Scientist: The site has a distinctive phenylalanine, sitting on a target helix next to a stretch of strand. The target is a bacterial HEAT repeat domain-containing protein, and the binder is a nanobody, numbered sequentially.

Target: MRDRYEPESAFVKAIIAEEVPLSGSEWADHNLQRLIELTRDDIVSNRDWAAFLLAQEDADTPAVRDALLHAASDREAIVRAEAVLGLAKRDALLA

Starting nanobody: EVQLVESGGGTVQPGGSLRLSCEVSGTIFSIFAMGWDRQAPGKQRELVATIFMIGFINYADSVKGRFAISRDKDKNTVYLEMNNLKPEDTAVYYCDVVEVDLETRSRYHSWGQGTQVTVSS

The two are predicted to dock like this:
Amino acid sequence: MRDRYEPESAFVKAIIAEEVPLSGSEWADHNLQRLIELTRDDIVSNRDWAAFLLAQEDADTPAVRDALLHAASDREAIVRAEAVLGLAKRDALLA
Amino acid sequence: EVQLVESGGGTVQPGGSLRLSCEVSGTIFSIFAMGWDRQAPGKQRELVATIFMIGFINYADSVKGRFAISRDKDKNTVYLEMNNLKPEDTAVYYCDVVEVDLETRSRYHSWGQGTQVTVSS
Repeated sequence: MRDRYEPESAFVKAIIAEEVPLSGSEWADHNLQRLIELTRDDIVSNRDWAAFLLAQEDADTPAVRDALLHAASDREAIVRAEAVLGLAKRDALLA
Repeated sequence: EVQLVESGGGTVQPGGSLRLSCEVSGTIFSIFAMGWDRQAPGKQRELVATIFMIGFINYADSVKGRFAISRDKDKNTVYLEMNNLKPEDTAVYYCDVVEVDLETRSRYHSWGQGTQVTVSS
């Protein structure tokens, strides 16, 4: 039995579908900021997916790192795990 | 298709121990986490323990210190060692897995048929 795990946010669904860009324009920068804000959303699936998508994002900005550092202290283990993975990926690239 | 096969359930007296195993097979994407949930009669299904690919482990407060989750890195197998078992641990225990298809960014949650654990006084 394999069920698709989806976020509740339509905005996050649109990012997954590649309908909302996260880089390459001022509009995309605004979208990236919205995604960063979702790491603090009340809904666990939105925080979880936001951390996952930020971990996948190539951009390594102070804002993205700060969002992942905050998510690494999240109440929910799945959010913390995504954040730690994203931070570890970035540190390995710097090493 | 993915298959999760649990084993190791049974009946024990209070204070006893059991070791559950779950093997994940079939067409597997990238595994992110493996774990165990349980459901007692008349209660909601609850998270028991999760082990993440990166080695991070989480336990429900009710089992912390008594249960230990581990995995075999060479197989897609997860274990739950249950010690100092109590009547309130009586439940059907379900193995679960969270997968990521990195090509499509799809994430999936799968679980097995469950194995009965009964702690009778």

Colleague: That is target Phe52, which the binder's CDR3 touches. Every structure and outcome here is a model's prediction, and none is a binding measurement. Each design is compared with the best so far, the reference.

Scientist: What does Arg105Leu + Tyr108Phe + His109Arg do in CDR3?

Colleague: Arg105 touches target Ile16, Tyr108 lies against target Arg2 and Arg4, and His109 pairs backbones with target Asp3. The design performs about the same in silico, so the reference stays. Leu105 reaches target Phe52 and Gln56 instead, while the other two keep their partners. Backbone pairing can plausibly survive a change of side chain.

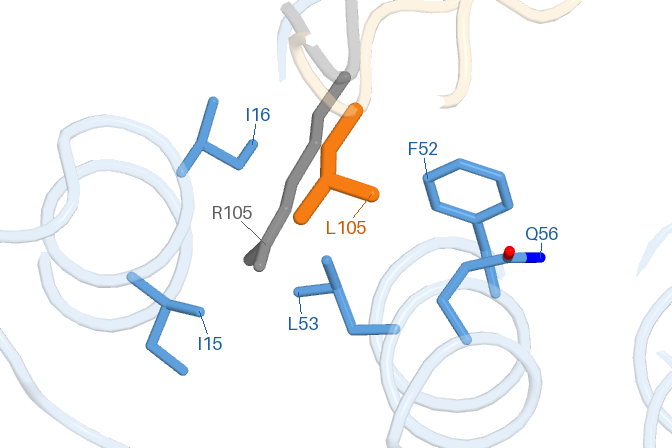
Arg105Leu near target Ile16, Phe52 and Gln56, with the old side chain gray, the new orange and target residues blue. These views use one predicted model apiece and draw its polar contacts as dashes; the discussion ignores those that don't recur across predictions.

Scientist: And Ile57Thr + Ser106Ala + His109Lys?

Colleague: Ile57 in CDR2 has no steady contact, Ser106 hydrogen-bonds to target Arg4, and His109 pairs with target Asp3. This design outperforms in silico and becomes the reference. Ala106 rests against Arg4, and Lys109 adds contact with target Tyr5, though no single mutation can be credited.

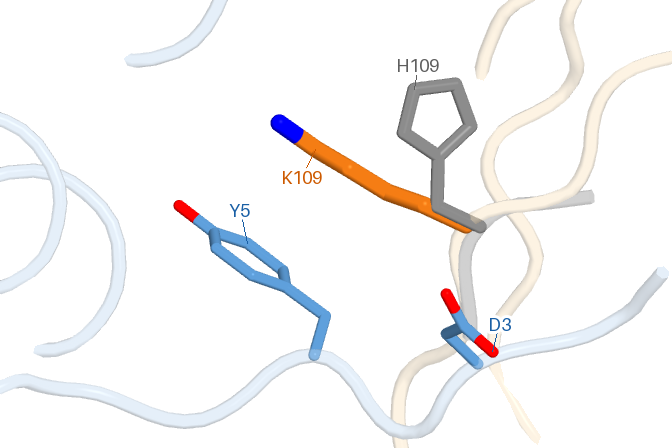
His109Lys beside target Asp3 and Tyr5.

Scientist: What about Phe32Tyr + Ile54Ala + Asn58Ala?

Colleague: Phe32 in CDR1 covers target Ala81 and Glu82. In CDR2, Ile54 meets target Ala81, Val84 and Leu85, and Asn58 meets Ala77. Binding is far less likely, by the model, which finds no reliable placement. Adding a hydroxyl and removing hydrophobic bulk may both spoil the fit against this helix.

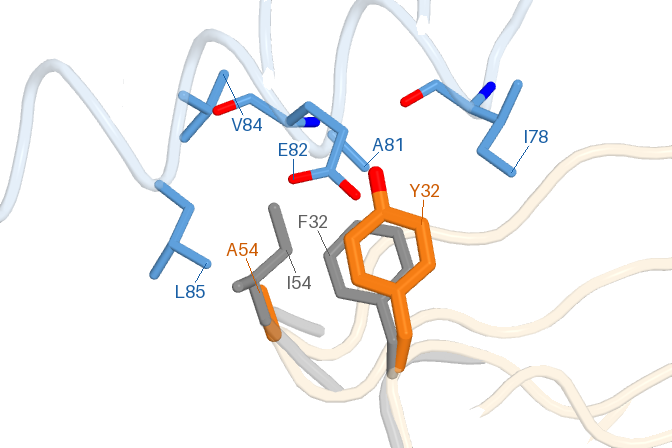
Phe32Tyr and Ile54Ala, overlaid on the reference pose, near target Ala81, Glu82, Val84 and Leu85.

Scientist: How does Phe52His + Phe56Asn fare in CDR2?

Colleague: Binder Phe52 covers target Ala77, Ile78 and Ala81, and binder Phe56 lies on target Arg80 and Ala81. It underperforms badly in silico, with no trustworthy complex. Polar side chains probably suit this greasy surface poorly.

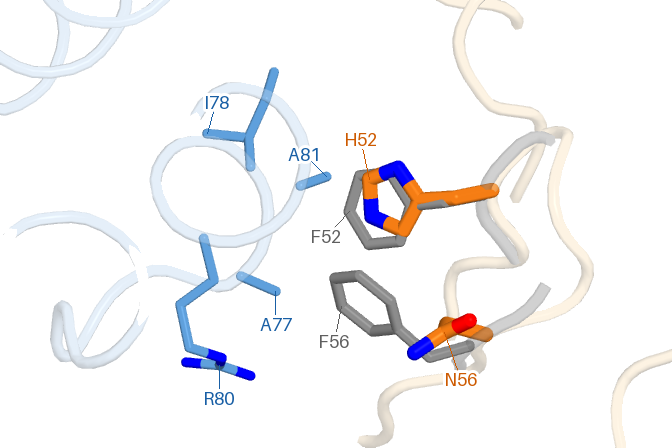
Phe52His and Phe56Asn, overlaid on the reference pose, near target Ala77, Ile78, Arg80 and Ala81.

Scientist: And Asn58Met + Tyr108Asp?

Colleague: Asn58 touches target Ala77, and Tyr108 spans target Arg2, Asp3 and Arg4. By the model, the design is much less likely to bind, and its position is uncertain. Aspartate might attract the arginines, but losing the ring's broad surface could cost more. The methionine may also contribute.

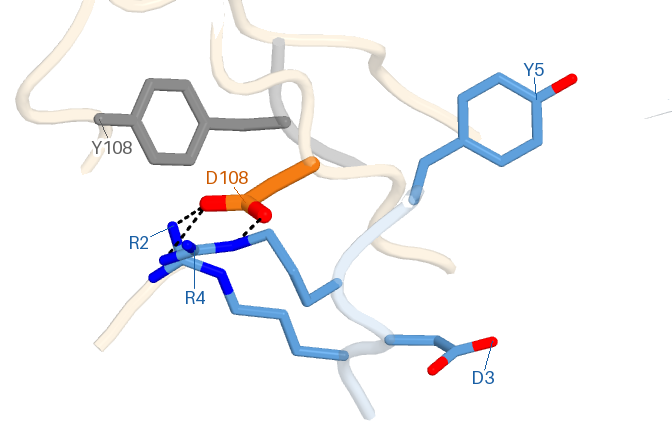
Tyr108Asp beside target Arg2, Asp3, Arg4 and Tyr5.

Scientist: What happens with Val100Asn + Asp101Tyr + Leu102Pro in CDR3?

Colleague: Val100 touches target Phe52, and the other two have no steady partner. The design outperforms by a wide margin in silico and is the new reference. Asn100 keeps that contact and hydrogen-bonds to target Glu82. Tyr101 grazes target Arg2 and Phe52, while Pro102 sits against target Phe52 and Gln56, perhaps stiffening the loop.

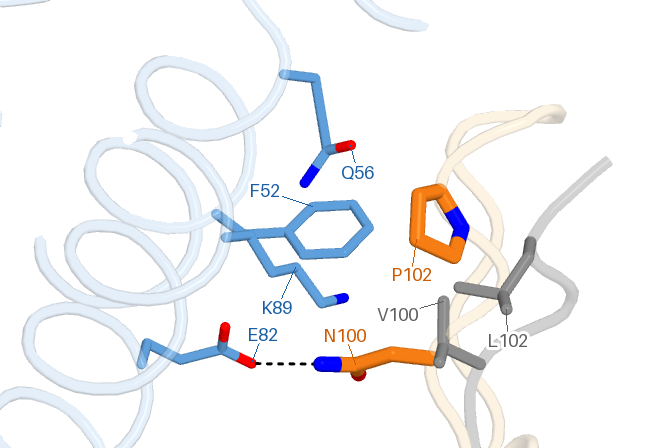
Val100Asn and Leu102Pro near target Phe52, Gln56 and Glu82.

Scientist: Then Phe52Tyr + Pro102Ile + Lys109His?

Colleague: Binder Phe52 covers target Ala77, Ile78 and Ala81, Pro102 meets target Phe52 and Gln56, and Lys109 meets target Asp3 and Tyr5. This one is less likely to bind, by the model. Tyr52 adds a hydrogen bond to the Ile78 backbone, but Ile102 loses target Phe52 and His109 loses Tyr5, which may outweigh it.

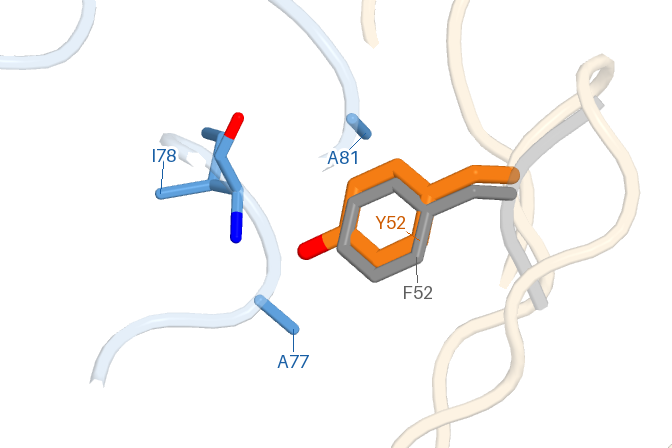
Phe52Tyr beside target Ala77, Ile78 and Ala81.

Scientist: What about Asn100Thr alone?

Colleague: Asn100 touches target Phe52 and bonds to Glu82. The design underperforms in silico. Threonine keeps the packing but loses the hydrogen bond, probably because it is too short, and Pro102 slips off target Gln56.

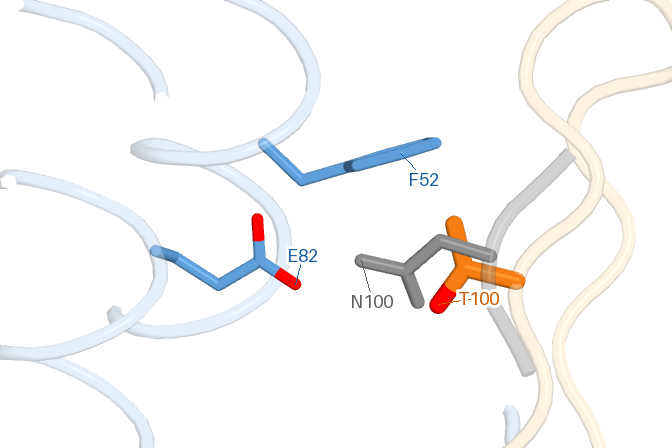
Asn100Thr near target Phe52 and Glu82.

Scientist: And Phe32Arg + Ala106Tyr + Tyr108His?

Colleague: Phe32 now covers target Ile78, Ala81, Glu82 and Leu85. Ala106 brushes target Arg4, while Tyr108 lies on Arg2 and Arg4 and hydrogen-bonds to the latter. The model rates binding far less likely and settles on no convincing arrangement. Charge on a hydrophobic patch is one suspect, and crowding at 106 another.

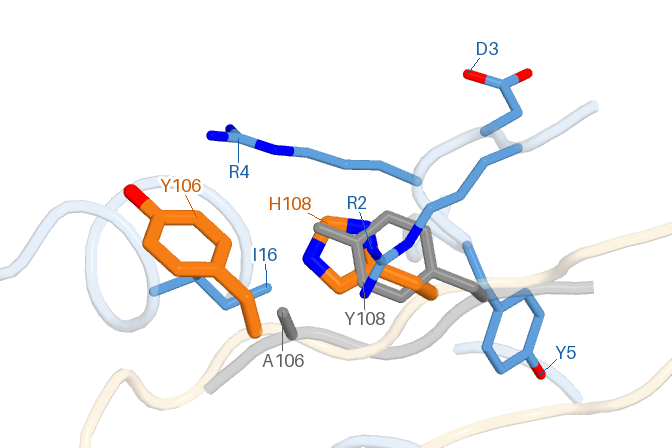
Ala106Tyr and Tyr108His near target Arg2, Asp3, Arg4, Tyr5 and Ile16.

Scientist: How about Tyr101Asp + Pro102Leu + Ala106Ser?

Colleague: Tyr101 grazes target Arg2 and Phe52, Pro102 meets target Phe52 and Gln56, and Ala106 brushes Arg4. It underperforms heavily in silico. Ser106 regains its hydrogen bond to Arg4, but Asp101 has no steady contact, Leu102 misses Gln56, and binder Arg105 leaves target Ile16 and Leu53. The loop seems to sit less well.

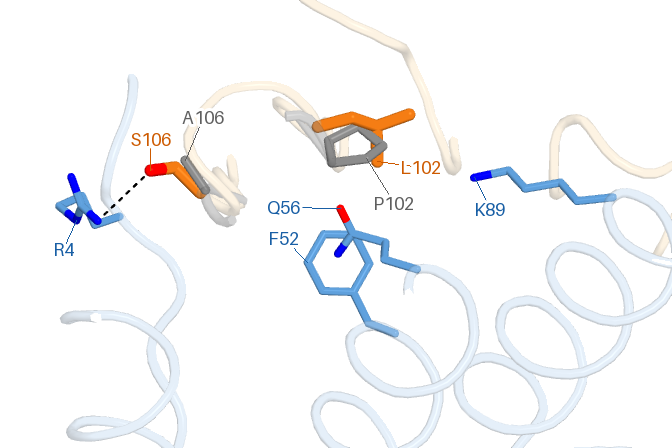
Pro102Leu and Ala106Ser near target Arg4, Phe52 and Gln56.

Scientist: And Pro102Val + Ala106Pro?

Colleague: Again, Pro102 rests on target Phe52 and Gln56, and Ala106 is just within reach of Arg4. Binding becomes much less likely, by the model, and no dependable pose emerges. Proline restricts the backbone, so moving it may distort CDR3.

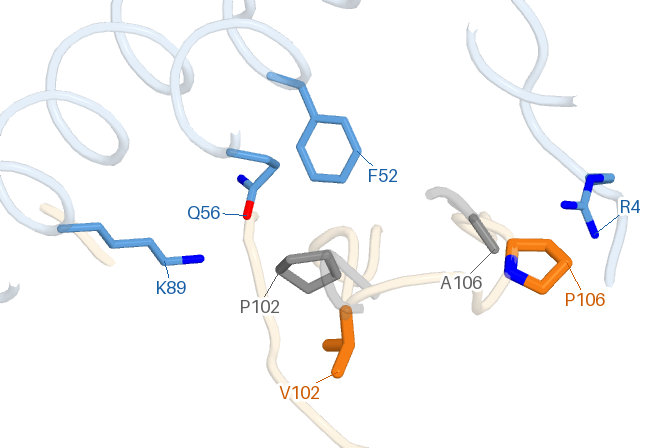
Pro102Val and Ala106Pro, overlaid on the reference pose, near target Arg4, Phe52 and Gln56.

Scientist: What does Phe56Leu + Asn58Ala do in CDR2?

Colleague: Phe56 lies on target Arg80 and Ala81, and Asn58 on Ala77. The pair outperforms in silico and is carried forward. Leu56 contacts Ala77 and Ala81, while Ala58 only skims Ala77. Smaller nonpolar side chains may fit these alanines better. It also suggests Asn58Ala was not the main problem in the earlier design containing it.

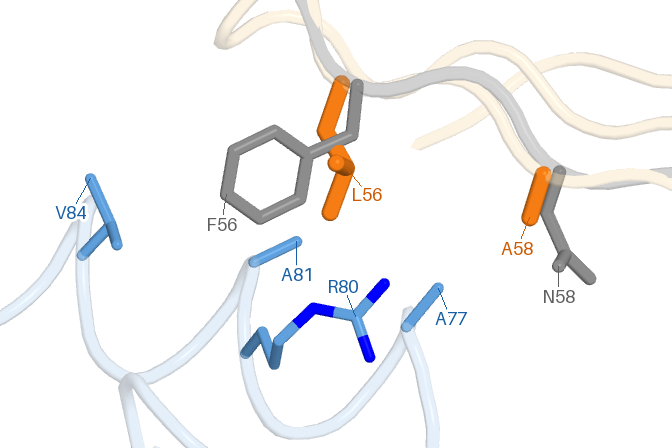
Phe56Leu and Asn58Ala near target Ala77, Arg80, Ala81 and Val84.

Scientist: And Val98Arg?

Colleague: Val98, at the base of CDR3, has no steady contact. With arginine, the design is more likely to bind, by the model, and becomes the reference. Arg98 reaches target Ile78, probably through its length, as no salt bridge appears. Binder Lys109 loses target Tyr5, so that contact looks dispensable.

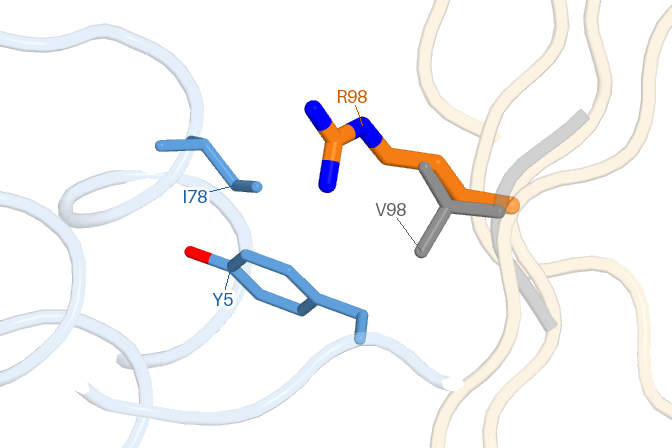
Val98Arg near target Tyr5 and Ile78.

Scientist: What about Phe32Arg + Arg105Phe + Lys109Met?

Colleague: Phe32 covers its patch from target Ile78 to Leu85. Arg105 touches target Ile16 and Leu53 and bonds to the Ile15 backbone, and Lys109 pairs with target Asp3. In silico, the design underperforms severely. Met109 keeps the pairing, but Arg32 merely grazes Leu85, and Phe105 gains target Gln56 while losing the hydrogen bond. Either loss could matter.

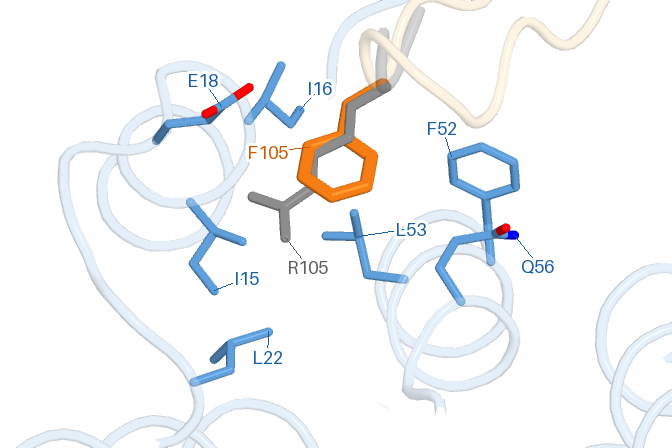
Arg105Phe near target Ile15, Ile16, Leu53 and Gln56.

Scientist: And Phe52Tyr by itself?

Colleague: The binder's ring covers target Ala77, Ile78 and Ala81. The design is about as likely to bind, by the model, so the reference stands. Tyrosine keeps those contacts and bonds to the Ile78 backbone, while binder Phe32 loses Ile78, perhaps an even trade. That points to the mutations at 102 or 109 in the earlier combination.

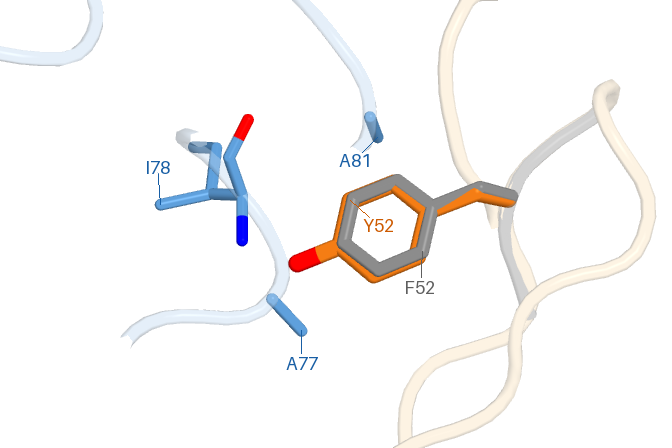
Phe52Tyr against target Ala77, Ile78 and Ala81.

Scientist: How does Phe32Trp fare?

Colleague: Phe32 contacts target Ile78, Ala81, Glu82 and Leu85. The design greatly underperforms in silico. Tryptophan touches the same residues, and binder Leu56 loses target Ala77. The contacts hardly explain so large a drop, though the bigger ring may strain the fit.

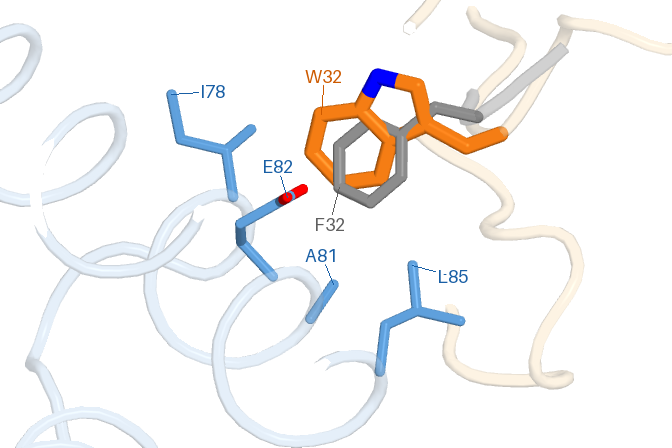
Phe32Trp against target Ile78, Ala81, Glu82 and Leu85.

Scientist: And Tyr101Asp alone?

Colleague: Tyr101 only grazes target Arg2 and Phe52. By the model, binding is far less likely. Asp101 makes no steady contact, Pro102 leaves target Phe52 and Gln56, and the binder's contacts around target Arg2 rearrange. Tyrosine may therefore hold the loop in position despite touching so little.

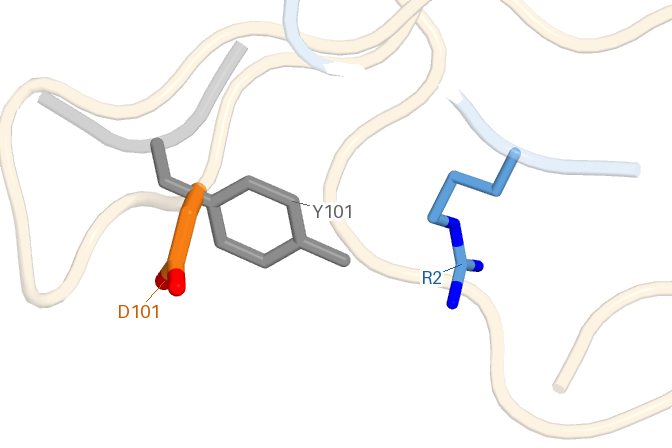
Tyr101Asp near target Arg2.

Scientist: Which design is best overall?

Colleague: The one carrying Phe56Leu + Ile57Thr + Asn58Ala + Val98Arg + Val100Asn + Asp101Tyr + Leu102Pro + Ser106Ala + His109Lys. It far outperforms the start in silico, with a confidently predicted interface.

Final nanobody: EVQLVESGGGTVQPGGSLRLSCEVSGTIFSIFAMGWDRQAPGKQRELVATIFMIGLTAYADSVKGRFAISRDKDKNTVYLEMNNLKPEDTAVYYCDVRENYPETRARYKSWGQGTQVTVSS

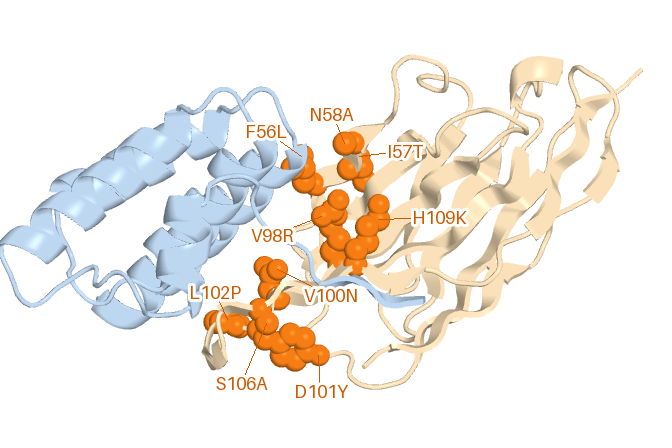
The final complex, with the target pale blue, the binder pale orange and mutated side chains as orange spheres.

Scientist: So what does this target want from a binder?

Colleague: The predictions favor hydrophobic cover for the target helix from Ala77 to Leu85, using binder Phe32, Ile54, Leu56 and either phenylalanine or tyrosine at 52, with Arg98 reaching target Ile78. Around target Phe52, they favor Asn100 bonding to target Glu82, followed by Tyr101 and Pro102.

Binder Glu99 and Arg107, never varied, supply salt bridges, the first to target Arg2 and the second to target Asp48 and Glu82. Backbone pairing at binder 107, 109 and 111 holds the target's opening stretch, supported by an aromatic ring at 108.

The predictions disfavor tryptophan at 32, threonine at 100 and aspartate at 101. Less certainly, because these mutations come in groups, they argue against charge at 32, making both 52 and 56 polar, and replacing Pro102.